User: The target is a histidine kinase from a Clostridiales bacterium: MVKLDQKEVPLNFKELDLNEMLEGIIKRLLPLAKEKNIHIRYEKVKDITATVDEMKLTLAVANLVDNAIKYTPEGGEVEMKLDADHQNVFISVADTGIGIPDDEVARVFERFYRVDKTRDRETGGTGLGLSITHSTIMMHNGSIKVYSKEDEGTTILVRIPIRQNVS

The starting minibinder is: MYELVRVIDAESEAGLLWRLLSDFPSFRRVRLRVPGLYTDDPGRYRVETERFRAPDGRPRYRARVYRRR

Expert: Every structure and effect on binding here is computed, not measured, and reflects how a predictive model judges the interface.

User: Would swapping the starting binder for the W18D/R28F/R31A mutant improve our hit?

Expert: No, it's a predicted setback. Binder W18 originally lies across target F90, S143, I144, K145, L157 and R159. Binder R28 pairs backbones with target S148, and binder R31 hydrogen-bonds to the target's D95 backbone. The mutant has no reliable pose, and no single edit can be blamed.

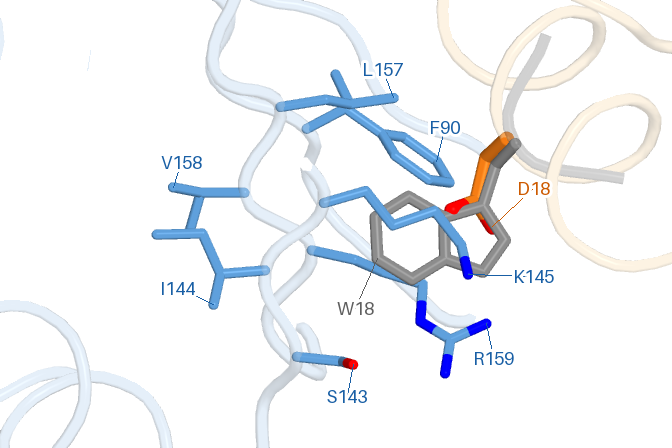
W18D is overlaid on the earlier pose near target F90, K145 and R159, with the old side chain gray, the new one orange and target residues blue. Throughout, dashed lines are the polar contacts of just the one model drawn; a bond that most other predictions lack is treated as absent in the text.

User: Tell me if S12E/R31E compromises binding.

Expert: Yes, predicted binding is compromised, and the pose is uncertain. Binder S12 starts near target D83, and binder R31 near target D95, so the new glutamates may be repelled.

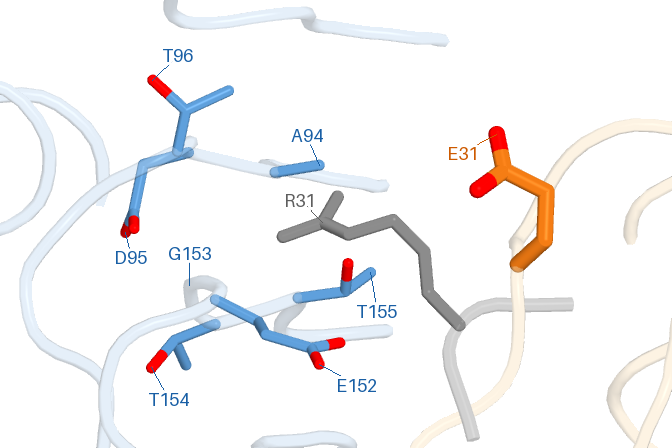
R31E is overlaid on the earlier pose near target D95 and E152.

User: Does G15K/W18R/R33L make this a better binder?

Expert: No, a worse one by prediction, with no dependable placement. It replaces a glycine and an aromatic ring beside target F90 with long, charged side chains, and removes binder R33's salt bridge to target E79. Any of these could matter.

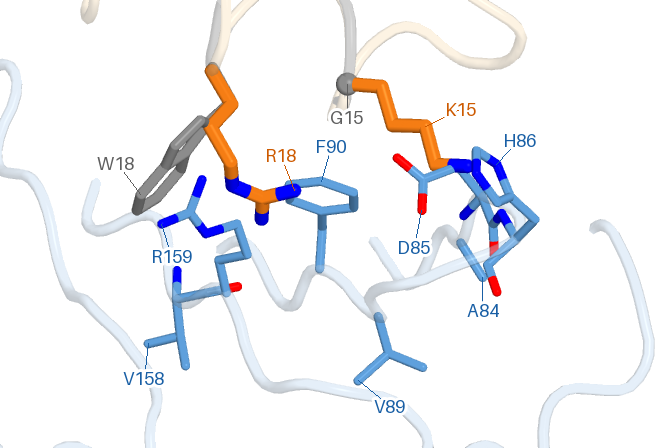
W18R and G15K are overlaid on the earlier pose near target D85, F90 and R159.

User: Would switching to W18F improve our hit?

Expert: Yes, it's a predicted improvement and becomes the parent sequence. The smaller ring covers the same target residues, perhaps fitting more easily. Binder E11 gains a hydrogen bond to the target's H86 backbone, while binder E13 and A14 let go of target K81 and D83, respectively.

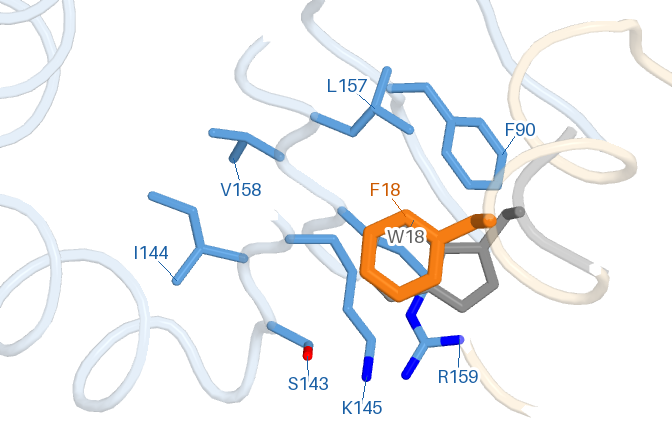
W18F is shown with target F90, K145, L157 and R159.

User: Tell me if L17I/F18Y compromises binding.

Expert: Yes, modelled binding weakens. Binder L17 has no stable target contact, though a beta-branched isoleucine could strain its helix, and tyrosine adds a hydroxyl to the ring facing target F90. Without a trustworthy pose, the cause stays open.

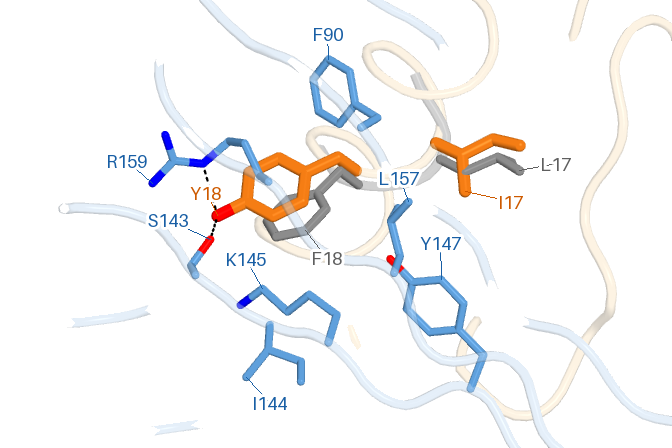
F18Y and L17I are shown with target F90, K145 and Y147.

User: Does F18Y/L21Q/L32E make this a better binder?

Expert: No, it's predicted to be far worse, and its placement is unresolved. Binder L21 rests on target Y147 and binder L32 grazes it. Making both polar may remove useful hydrophobic cover, though F18Y could contribute too.

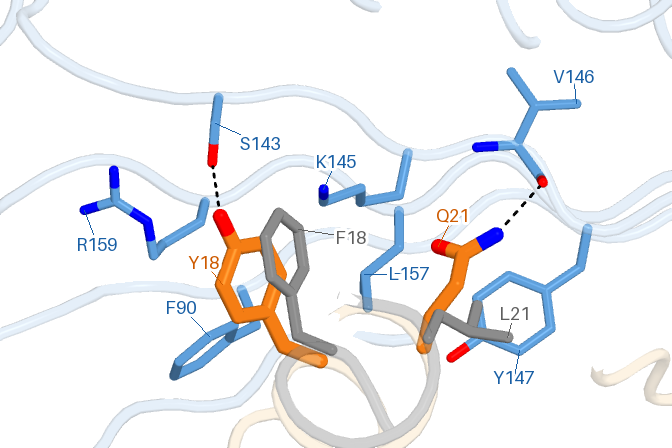
F18Y and L21Q are shown with target F90, K145 and Y147.

User: Would swapping the parent sequence for R29N/V30Q improve our hit?

Expert: Yes, it's a large predicted improvement, and both edits carry forward. Binder residue 29 still leans on target D102, while binder Q30 only brushes target Y147, S148 and K149. Binder E13 regains its salt bridge to target K81, and binder E11 leaves target H86. These modest shifts don't readily explain so large a gain.

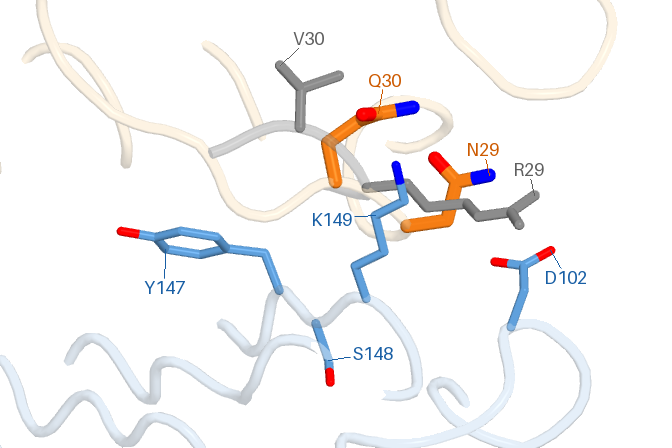
R29N and V30Q are shown with target D102, Y147, S148 and K149.

User: Tell me if E13F compromises binding.

Expert: Yes, predicted binding is badly compromised, and no convincing pose remains. Phenylalanine cannot form the glutamate's salt bridge with target K81, which suggests that this charge pair helps position the binder's first helix.

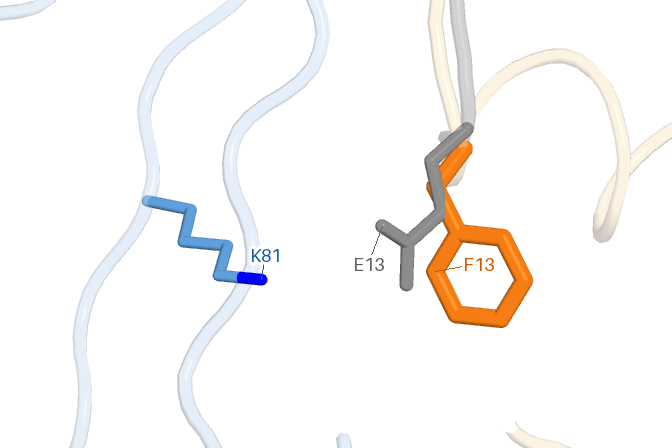
E13F is shown with target K81.

User: Does F18D make this a better binder?

Expert: No, it's predicted to be about the same, so the parent sequence keeps F18. Aspartate retains contact with target F90 and trades the ring's other packing for salt bridges to target K145 and R159. Binder S22 also gains a hydrogen bond to that lysine. Charge pairing apparently offsets the lost packing.

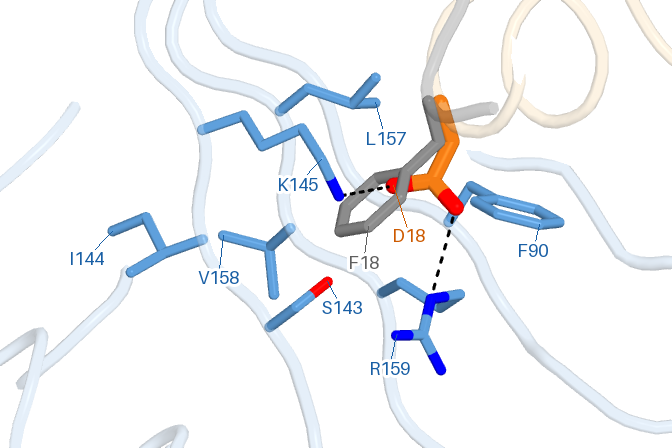
F18D is shown with target F90, K145 and R159.

User: Would moving to S12L improve our hit?

Expert: Yes, an improvement is predicted, and the edit joins the parent sequence. In this binder loop, serine rests only against target D83, whereas leucine also reaches A84, D85 and F90. The broader packing probably outweighs binder E11's lost contact with target D85.

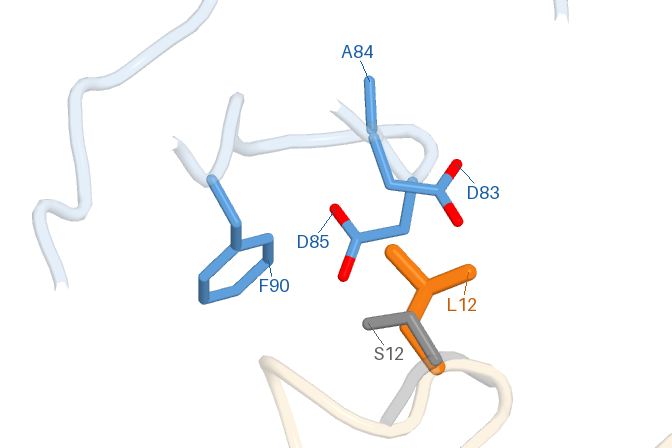
S12L is shown with target D83, A84, D85 and F90.

User: Tell me if G15R compromises binding.

Expert: No, predicted binding is intact but no better, so the binder keeps G15. This first-helix glycine hardly meets target F90, while arginine lies against it and forms a salt bridge with target D85. The cost of ordering a flexible side chain may cancel the benefit.

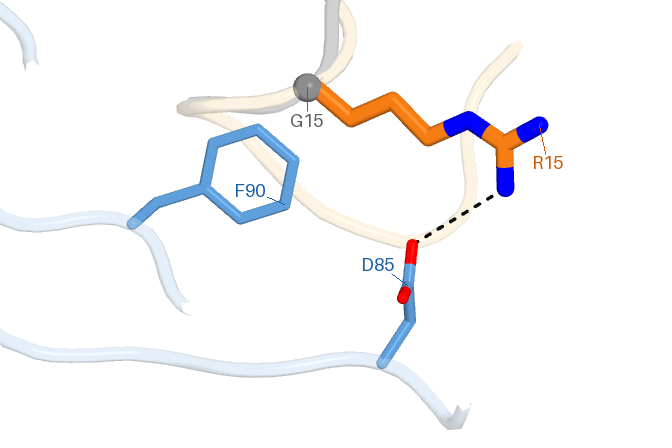
G15R is shown with target D85 and F90.

User: Does F18Y/R31K/L32R make this a better binder?

Expert: No, a far worse one in the prediction. Binder Y18 adds hydrogen bonds to target S143 and R159. However, binder R31's bonds to the target's D95 and E152 backbones vanish, with lysine merely skimming target K149, and binder residue 32 loses its hold on target Y147. Those loop losses plausibly dominate.

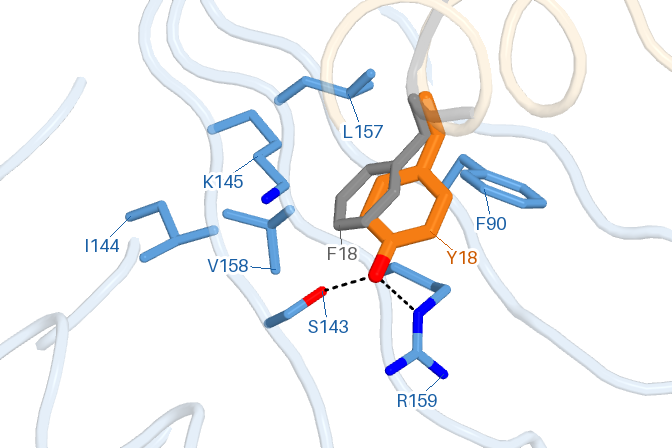
F18Y is shown with target F90, S143 and R159.

User: Would swapping the parent sequence for F18Y/R28Q/R31H improve our hit?

Expert: Yes, it's a computed improvement, and all three edits carry forward. Binder Y18 again hydrogen-bonds to target S143 and R159. In the binder's second helix, Q28 preserves the contact with target V105 and the backbone bond to target S148. Binder H31 gives up arginine's contacts to nestle against target Y147, G153 and T154 and hydrogen-bond to T155. A compact polar ring may suit that niche, but no edit can take sole credit.

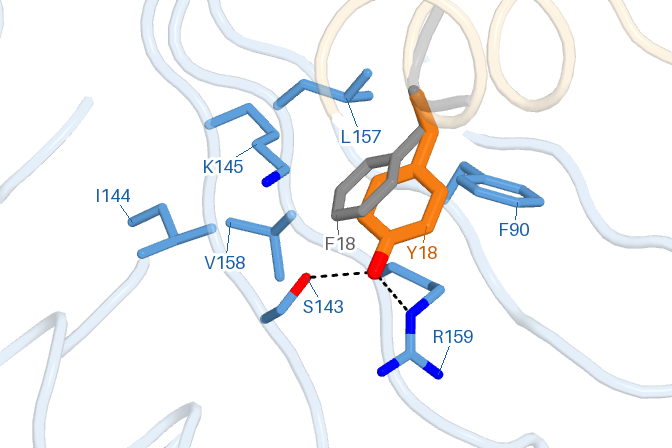
F18Y is shown with target S143, K145 and R159.

User: Tell me if E11L/A14H compromises binding.

Expert: Yes, severely, according to the prediction. Binder residue 11 loses its faint contact with target D85. Binder A14 touches only target F90, while histidine also reaches target K81, S92 and L157, hydrogen-bonding to the serine. Binder E13's salt bridge to that lysine disappears, possibly crowded out.

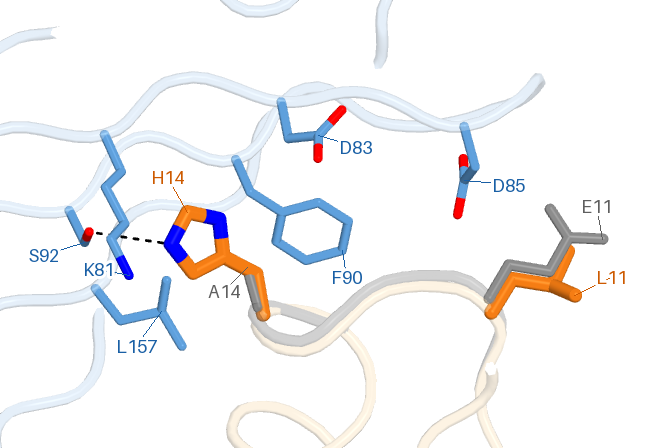
A14H and E11L are shown with target K81, D85, F90 and S92.

User: Does L12N/S22Y/H31S make this a better binder?

Expert: No, it's expected to be much worse. Binder N12 bonds to the target's A84 backbone but loses leucine's reach to target D85 and F90. Binder S31 exchanges histidine's network for a hydrogen bond to target E152. Binder Y22 meets target K145 more fully than serine does, apparently without making up the difference.

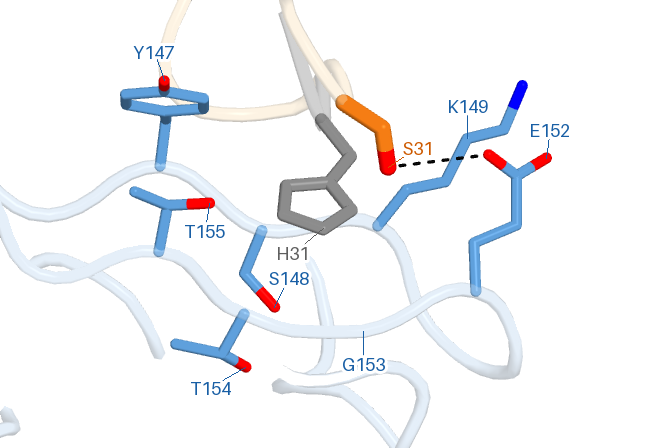
H31S is shown with target Y147, E152 and T155.

User: Would taking L32F improve our hit?

Expert: No, it's a large predicted setback. Both side chains rest on target Y147, so the contacts don't explain the drop. The bulkier ring might distort the binder's loop.

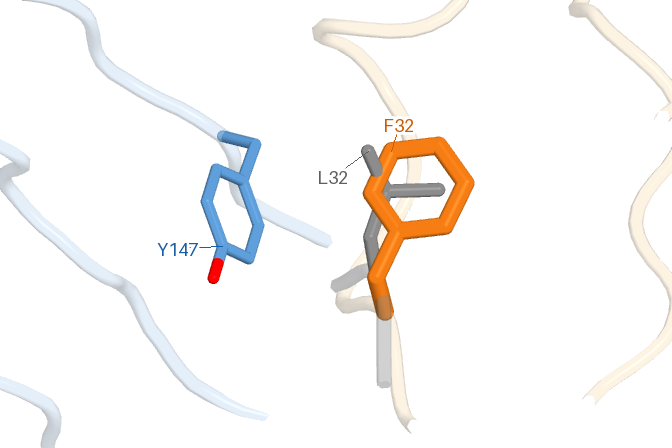
L32F is shown with target Y147.

User: Which design comes out best, and what does this target want?

Expert: The best carries S12L/W18Y/R28Q/R29N/V30Q/R31H and is predicted to bind far better than the start, with a confidently modelled interface: MYELVRVIDAELEAGLLYRLLSDFPSFQNQHLRVPGLYTDDPGRYRVETERFRAPDGRPRYRARVYRRR

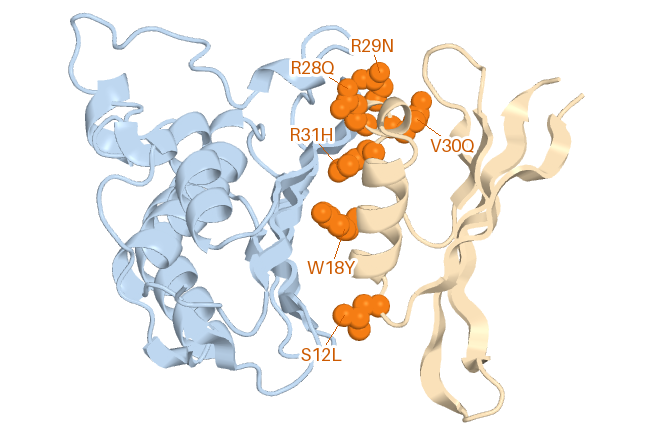
The final complex shows the target in pale blue, the binder in pale orange and side chains that differ from the start as orange spheres.

The predictions favor a binder that covers the target's strands around F90 and Y147. Near target F90, they favor leucine at binder position 12, a small residue at 14, and glutamate at 13 to pair with target K81. Binder position 18 allows alternatives: phenylalanine beats tryptophan, aspartate matches phenylalanine in a later parent sequence, and the best design's tyrosine hydrogen-bonds to target S143 and R159.

Around target Y147, the favored binder has leucines at 21 and 32, and histidine at 31 reaching target T155. Neutral amides occupy binder positions 28 to 30, with Q28 and Q30 pairing backbones with target S148, and binder N29 resting on target D102.

The predictions argue against phenylalanine at binder position 13 or 32. Less directly, since those edits come in combinations, they discourage charge at 32, bulk at 14 and polar replacements for the leucines at 12 and 21. Extra contacts alone do not ensure better predicted binding, especially when an existing one is displaced.